Engineer: The target is a TetR family transcriptional regulator from Corynebacterium: MSKSGLIYHFPTRHELLIDCHKLCAERWEEELIGLSGGKTAEQLSPRQRYRATLESMGKNDPLIELLMSIHSQSHPDFQEVWKDVDRRWIPDPAGEDASVVLAMVIANGLWVHDHLTGRPLPPQRRRALIDVALGHLAE

The starting nanobody is: QVQLVESGGGLVQAGGSLRLSCAASGIIVSSFSMAWYRQDPGKQRALVARILRAGSTYYDDSVKGRFTISRDNAKNTVHLQMNSLKPEDTAVYYCNARKYSKEENYWGQGTQVTVSS

Backbone model:
């Protein structure tokens, strides 16, 4: 394959994993756009972005999405892929608003609960807990 | 080099129909979030319709039930079927292709739609 003056680049395992993370991050941002009526982050207020994020995190995602999110913490190259989405949809990354922080913690718990505990929440209870988290975004 | 070329705009009487087309080159439309935006004089572009990679569609409330966005992957085109047109639909319409993982955001040149009363 390789000849003098001609280099054919094959993806490494690391490059392939970066592309997997990019695909997952794109799928997540498309979900957020869908929850926002087709609007992109720049068309939304910070509150509207938080609402979309809470709704997304509160649903019961397939296990593979959780595993990819956890795997993203294993290397800075993977983390950087997800930070682009985070920067657009979570405008207060420093956690300055205690009510928003609490809402996000509740949403993170909802996001992982069924997979980590093996005790699926009934849909009505899951919805009620999402509504609790959304209540902390009220003015 | 990426190009989005809109066609199908023009002058039409209220109640009529138009079909806008966006022919793409340099990208594969099925790999992008595709949208139609409109721009009124002195205003920012506003979302009219979006079709996501997975095929889900979204519409501004003012056009729901009248407009339909669709994608033809074989022809690498995106369409906006505009029915029951109203004078307030008069604007320049832009095709947009966006992919978030590489910060790609492409726009067509726009096509004028004018709806006479």
């Amino acid at each position: 394959m390789s000849k003098s003056g001609l280099i054919y680049h094959f993806p490494t395992r690391h490059e392939l994993l970066i592309d997997c993370h990019k695909l997952c991050a794109e799928r997540w941002e498309e979900e957020l756009i869908g929850l926002s009526g087709g609007k992109t982050a720049e068309q939304l207020s910070p509150r509207q972005r938080y609402r979309a994020t809470l709704e997304s995190m509160g649903k019961n995602d397939p296990l593979i999405e959780l595993l990819m999110s956890i795997h993203s913490q294993s290397h800075p190259d993977f983390q950087e892929v997800w930070k682009d989405v985070d920067r657009r949809w979570i405008p207060d990354p420093a956690g300055e608003d205690a009510s928003v922080v609490l809402a996000m913690v509740i949403a993170n718990g909802l996001w992982v609960h069924d997979h980590l505990t093996g005790r699926p929440l009934p849909p009505q209870r899951r919805r009620a807990l999402i509504d609790v988290a959304l209540g902390h975004l009220a003015e | 080099q990426v190009q989005l070329v809109e066609s199908g705009g023009g002058l039409v009487q209220a109640g009529g129909s138009l079909r806008l087309s966006c022919a793409a080159s340099g990208i594969i439309v099925s790999s992008f979030s595709m949208a139609w935006y409109r721009q009124d004089p002195g205003k920012q572009r506003a979302l009219v319709a979006r079709i996501l990679r997975a095929g889900s569609t979204y519409y501004d409330d003012s056009v729901k039930g009248r407009f339909t966005i669709s994608r033809d992957n074989a022809k690498n085109t995106v369409h906006l079927q505009m029915n029951s047109l109203k004078p307030e639909d008069t604007a320049v319409y832009y095709c947009n292709a966006r992919k978030y993982s590489k910060e790609e955001n492409y726009w067509g040149q726009g096509t004028q739609v004018t709806v006479s009363s």

How does it sit?

Analyst: All structures and outcomes here are computed predictions, not laboratory measurements. Numbering is sequential along each chain. The nanobody's Leu47, Arg50 and Tyr58 gather around the target's Gly38 loop, while CDR2 and CDR3 face an acidic target helix bearing Glu26, Glu29 and Glu30.

Engineer: Round one changes the nanobody's arginine 53 to threonine, tyrosine 100 to serine and serine 101 to alanine. On the target, Arg53 contacts Glu26 and Glu30, Tyr100 covers Glu29, Ile33 and Thr40, and Ser101 grazes Lys22 and Glu26. What happens?

Analyst: The combination is predicted to improve binding and becomes the current lead. Thr53 and Ser100 hydrogen-bond to target Glu30 and Glu29 respectively, Ala101 meets Glu26, and the nanobody's Arg98 gains a salt bridge to Glu29. Small hydroxyl groups may suit these carboxylates.

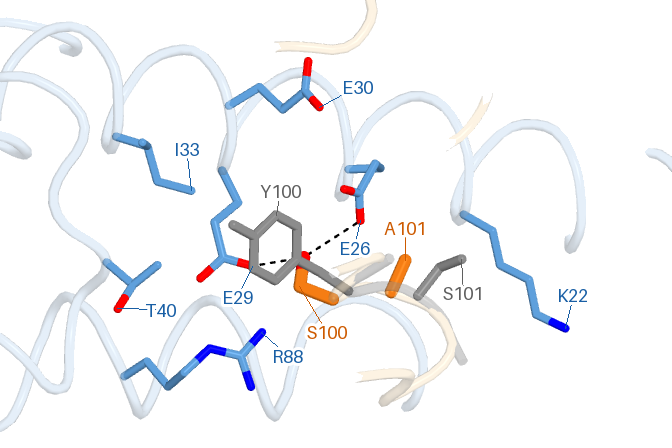
Tyrosine 100 to serine and serine 101 to alanine near Glu26 and Glu29, with old side chains gray, new ones orange and target residues blue. Here and below, any dashes link polar atoms that lie close in one sampled model; a bond that most other predictions lack is treated as absent in the text.

Engineer: Ser100 now bonds to target Glu29. What about serine 100 to threonine?

Analyst: The score hardly moves, so serine stays. Threonine keeps that bond and adds bonds to target Glu26, without evident benefit.

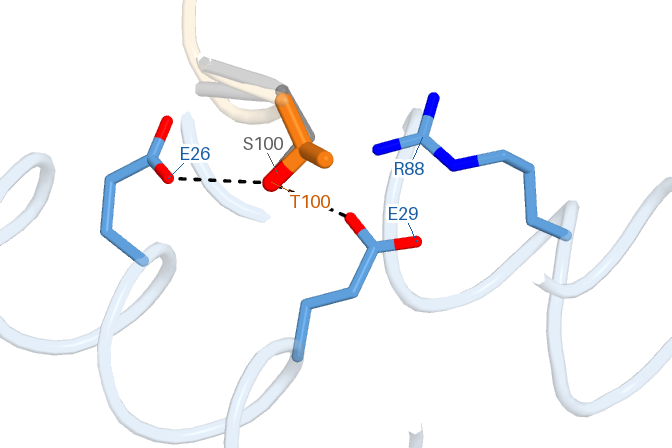
Serine 100 to threonine beside target Glu26 and Glu29.

Engineer: And serine 100 to arginine, facing the same glutamate?

Analyst: That is inferior by the score. Arginine lies against target Glu26 but loses the Glu29 bond and forms no salt bridge. Despite its complementary charge, it may be too long.

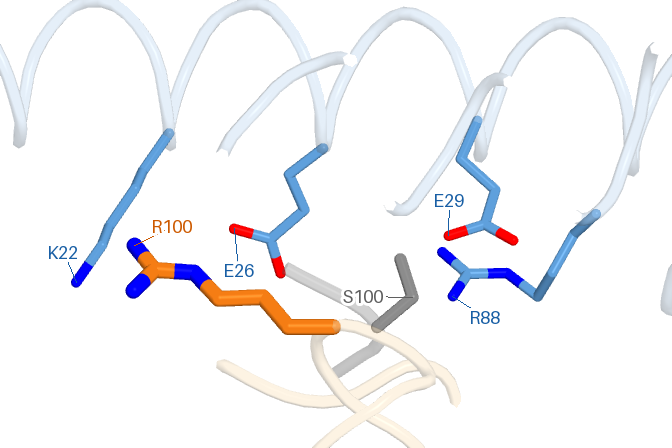
Serine 100 to arginine among target Glu26, Glu29 and Arg88.

Engineer: Next come leucine 52 to valine, alanine 54 to isoleucine and tyrosine 58 to isoleucine. Leu52 rests on target Glu30, Ala54 grazes it, and Tyr58 covers target Gly34, Gly37 and Gly38.

Analyst: These are predicted to impair binding severely. The nanobody cannot be placed reliably, so its contacts are unknown. Glycines leave backbone exposed, which a flat ring may cover better than a branched chain, but no mutation is isolated.

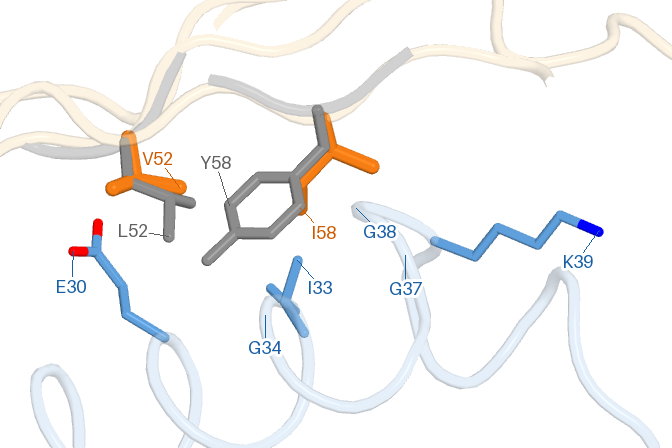
Tyrosine 58 to isoleucine and leucine 52 to valine, overlaid on the earlier pose near target Glu30 and Gly38.

Engineer: What about arginine 98 to tyrosine? The arginine forms salt bridges with target Glu29 and Glu42, touches Thr40 and sits near Arg88.

Analyst: Tyrosine is superior by the score and is kept. It hydrogen-bonds to Glu29 and lies against target Ile33 and Thr40. Covering that nonpolar surface and easing repulsion from Arg88 may outweigh the lost bridges.

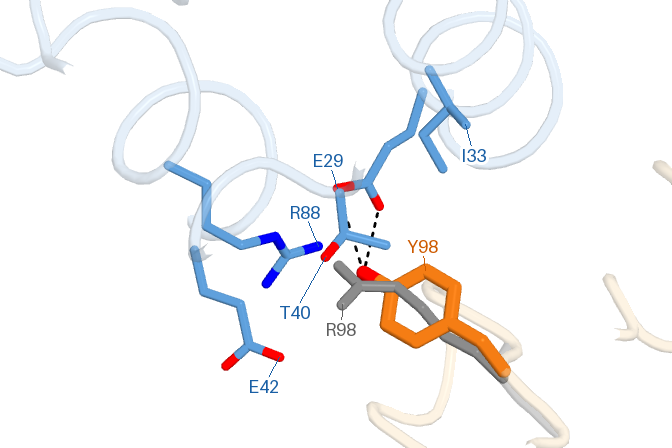
Arginine 98 to tyrosine near target Glu29, Ile33 and Thr40.

Engineer: The nanobody's Lys102 has no consistent partner. How does lysine 102 to tryptophan fare?

Analyst: It is predicted to improve binding and joins the current lead. The ring meets target Lys22, while the nanobody's Ser100 gains hydrogen bonds to target Glu26 and Arg88. The hydrocarbon stem of Lys22 probably offers useful packing.

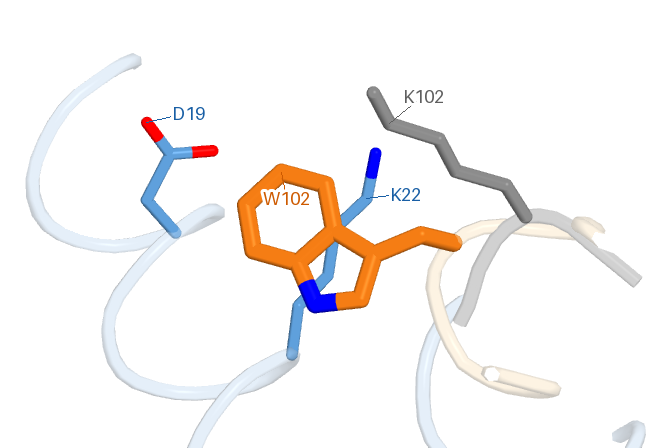
Lysine 102 to tryptophan beside target Asp19 and Lys22.

Engineer: Now take lysine 99 to histidine, serine 100 to tyrosine and alanine 101 to arginine. On the target, Lys99 grazes Glu26, Ser100 bonds to Glu26, Glu29 and Arg88, and Ala101 contacts Lys22 and Glu26.

Analyst: By the score, this is far inferior. Tyr100 loses serine's glutamate bonds, and Arg101 brings positive charge beside target Lys22, which the nanobody's Trp102 no longer touches. Crowding and repulsion are plausible causes.

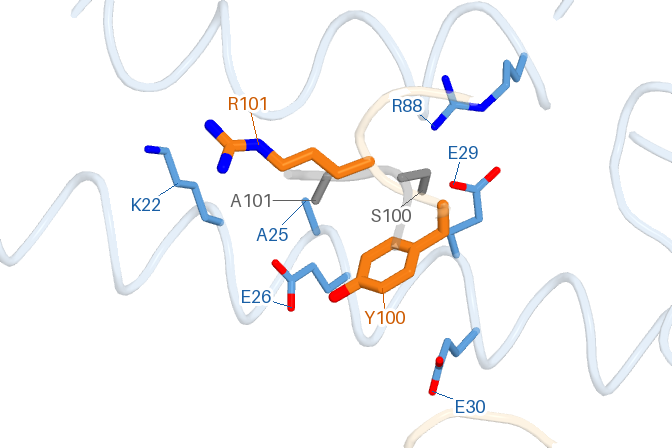
Serine 100 to tyrosine and alanine 101 to arginine near target Lys22 and Glu26.

Engineer: What of threonine 53 to asparagine, serine 100 to tryptophan and tryptophan 102 to histidine? Thr53 holds target Glu30, Ser100 has those same bonds, and Trp102 covers target Lys22.

Analyst: Together they are predicted to impair binding greatly. Asn53 bonds to target Glu26 but holds Glu30 only through a backbone bond, Trp100 trades hydrogen bonds for packing, and His102 scarcely reaches Lys22. Any of these could contribute.

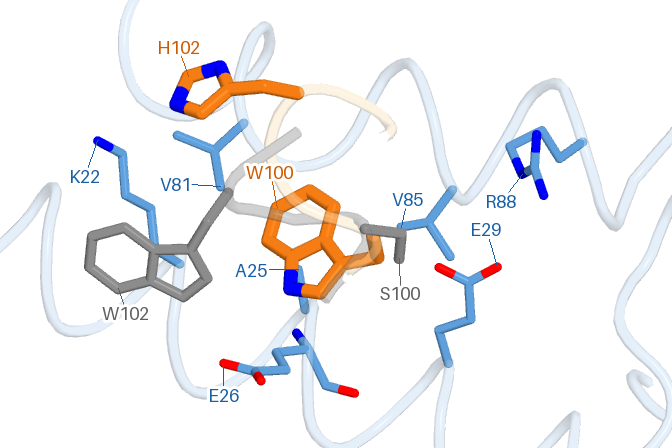
Serine 100 to tryptophan and tryptophan 102 to histidine near target Lys22, Glu29 and Val85.

Engineer: Another round combines threonine 53 to serine, tyrosine 98 to arginine and tryptophan 102 to phenylalanine. Their target partners are Glu30, the patch around Ile33, and Lys22, respectively.

Analyst: The score is about level, and the current lead stands. Ser53 keeps the Glu30 bonds, Arg98 regains its salt bridges, and Phe102 touches target Lys22 and Leu23, while the nanobody's Ser100 loses hydrogen bonds. Gains and losses may cancel.

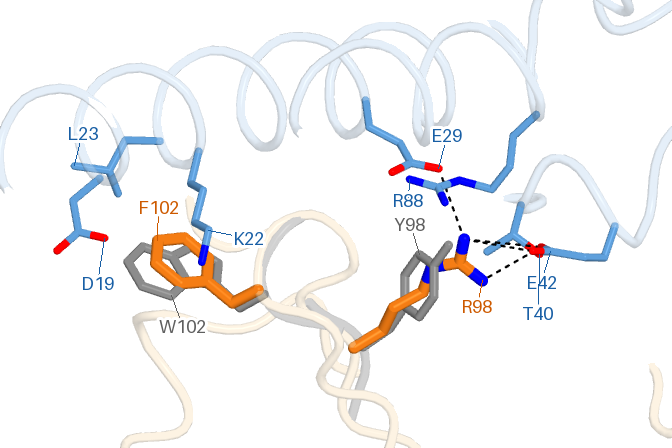
Tyrosine 98 to arginine and tryptophan 102 to phenylalanine near target Lys22, Glu29 and Glu42.

Engineer: And serine 100 to asparagine, given serine's bonds to target Glu26, Glu29 and Arg88?

Analyst: Predicted binding is much the same, so serine remains. Asparagine keeps the backbone bond to Glu26 and reaches target Asp84, apparently an even exchange of polar partners.

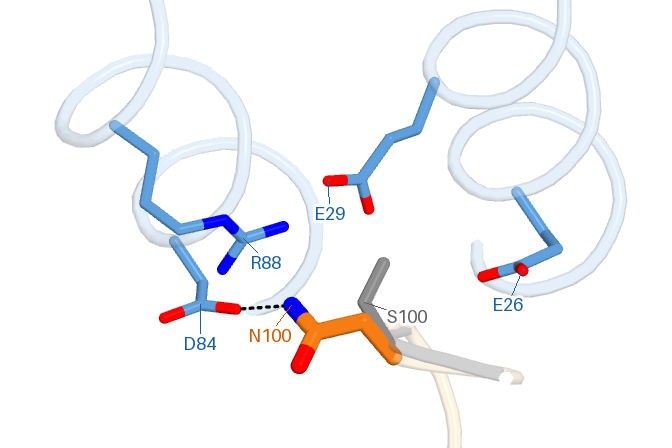
Serine 100 to asparagine near target Glu26, Asp84 and Arg88.

Engineer: Consider tyrosine 58 to phenylalanine, lysine 99 to phenylalanine and alanine 101 to leucine. Tyr58 covers the target's glycines, Lys99 skims its Glu26, and Ala101 sits against its Lys22 and Glu26.

Analyst: The variant is far inferior by the score. With no dependable placement, contacts cannot explain why, and the missing tyrosine hydroxyl cannot be singled out.

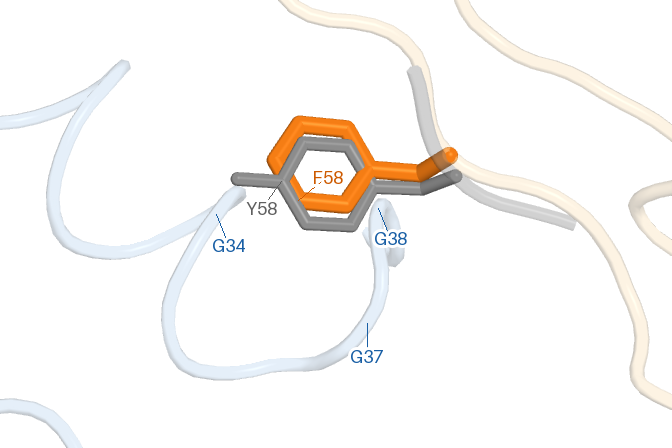
Tyrosine 58 to phenylalanine beside target Gly34, Gly37 and Gly38.

Engineer: How about lysine 99 to arginine, serine 100 to proline and glutamate 103 to lysine? The first two face target Glu26, with serine also bonding to Glu29 and Arg88, and Glu103 lies near target Asp84.

Analyst: This set is predicted to improve binding and is carried forward. Arg99 and Pro100 rest against Glu26, proline also meets Glu29, and Lys103 forms a salt bridge with Asp84. Turning repulsion into attraction plausibly helps, though the mutations' effects cannot be separated.

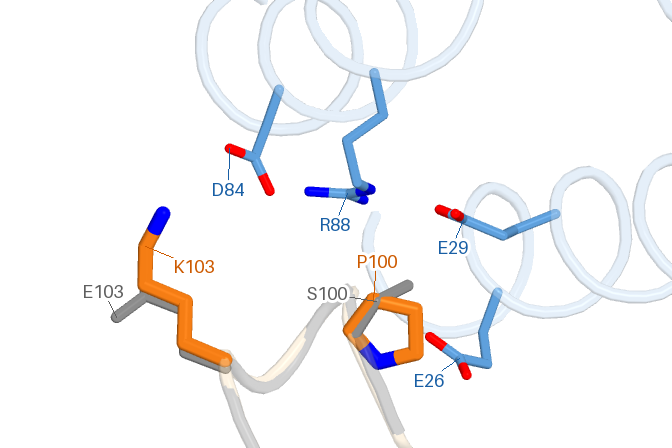
Serine 100 to proline and glutamate 103 to lysine near target Glu26, Glu29 and Asp84.

Engineer: The nanobody's Arg50 hydrogen-bonds to the backbone of target Gly38. What does arginine 50 to glutamine do?

Analyst: It is predicted to impair binding sharply. Glutamine still touches Gly38 but loses the bond, and CDR3 loses some contact with target Glu26. Arginine's reach to that backbone may steady the whole interface.

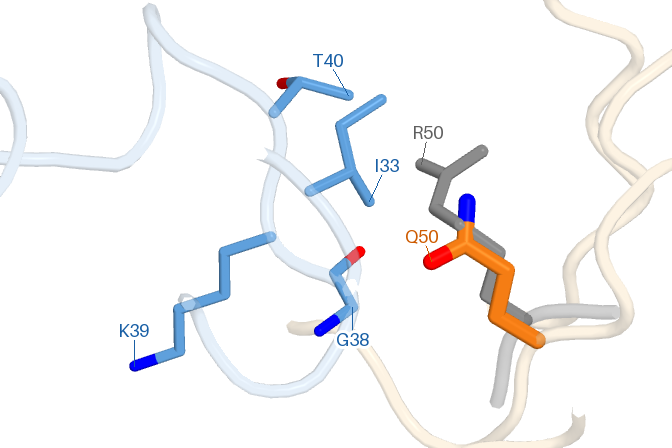
Arginine 50 to glutamine beside target Gly38 and Lys39.

Engineer: Then leucine 52 to serine, threonine 53 to histidine and arginine 99 to histidine? The first two contact target Glu30, and the third Glu26.

Analyst: That comes out far inferior by the score, with no trustworthy arrangement of the complex. Disturbing the fit around Glu30 is one possible cause.

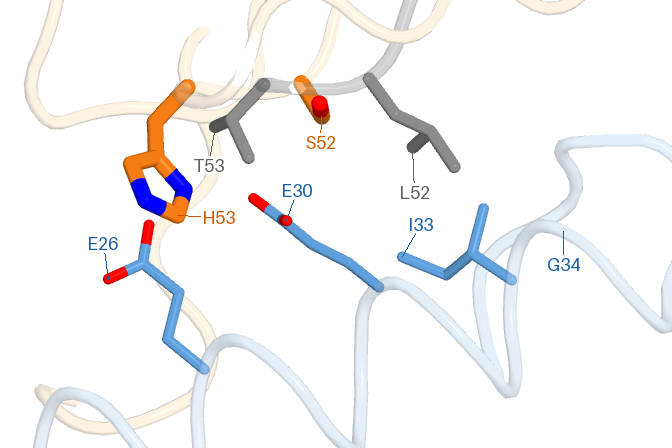
Threonine 53 to histidine and leucine 52 to serine near target Glu26 and Glu30.

Engineer: What about alanine 101 to glutamine? Alanine touches target Lys22 and makes a backbone bond to Glu26.

Analyst: The score shows little difference, so alanine stays. Glutamine bonds to target Glu29, but the nanobody's Pro100 leaves Glu26 and Glu29, suggesting that contacts are merely redistributed.

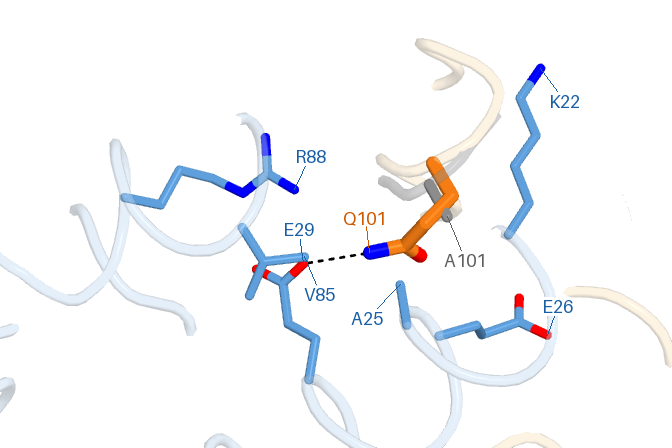
Alanine 101 to glutamine near target Lys22, Glu26 and Glu29.

Engineer: Next are serine 56 to aspartate, proline 100 to alanine and tryptophan 102 to phenylalanine. Ser56 lacks a stable partner, Pro100 meets target Glu26 and Glu29, and Trp102 now spans target Lys22, Leu23 and Glu26.

Analyst: It is roughly a tie by the score, and the current lead holds. Asp56 stays unengaged, Ala100 contacts both glutamates, and Phe102 retains Lys22 and Leu23. The smaller replacements seem to do similar work.

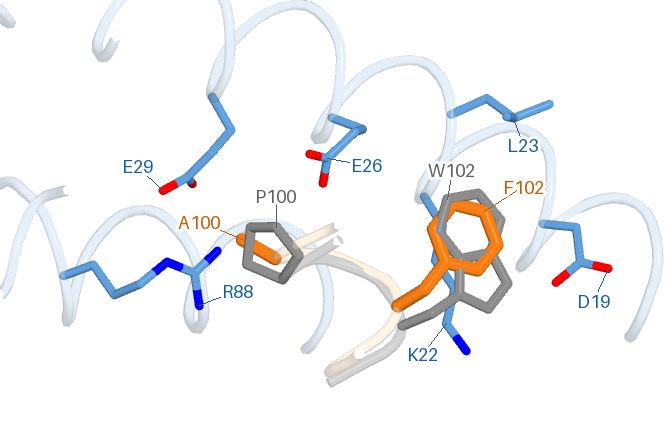
Proline 100 to alanine and tryptophan 102 to phenylalanine near target Lys22, Leu23 and Glu29.

Engineer: And tryptophan 102 to tyrosine alone, on that same patch around target Lys22?

Analyst: Predicted binding is essentially unchanged, so tryptophan remains. Tyrosine keeps Lys22 and hydrogen-bonds to target Asp19, perhaps offsetting its reduced packing.

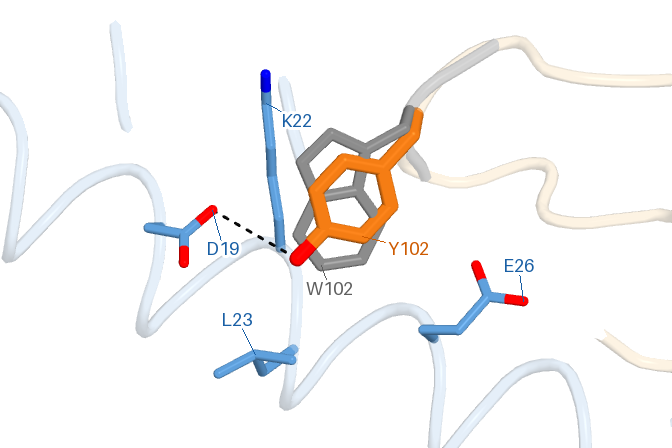
Tryptophan 102 to tyrosine beside target Asp19 and Lys22.

Engineer: Which design is best overall?

Analyst: The current lead, carrying Thr53, Tyr98, Arg99, Pro100, Ala101, Trp102 and Lys103. It is far superior to the start by the score, with a confidently predicted interface. Its sequence is: QVQLVESGGGLVQAGGSLRLSCAASGIIVSSFSMAWYRQDPGKQRALVARILTAGSTYYDDSVKGRFTISRDNAKNTVHLQMNSLKPEDTAVYYCNAYRPAWKENYWGQGTQVTVSS

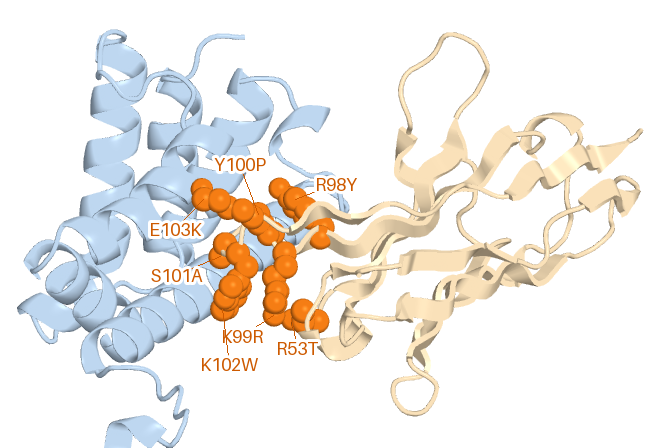
The final complex, with the target pale blue, the nanobody pale orange and side chains that differ from the start as orange spheres.

Engineer: So what does this target want from a binder?

Analyst: At the target's glycine-rich stretch, the predictions favor Arg50 bonding to the Gly38 backbone, probably supported by Tyr58. At target Glu30, they favor Leu52 with a small hydroxyl side chain at 53. In CDR3, they favor tyrosine at 98 over target Ile33 and Thr40, a compact residue at 100, alanine or glutamine at 101, and tryptophan, tyrosine or phenylalanine at 102 against target Lys22. Lysine at 103 appears to suit target Asp84.

They argue against glutamine at 50 and arginine at 100. Less certainly, since the mutations come in groups, they also discourage large rings at 100, positive charge at 101 and replacing several CDR2 contact residues at once.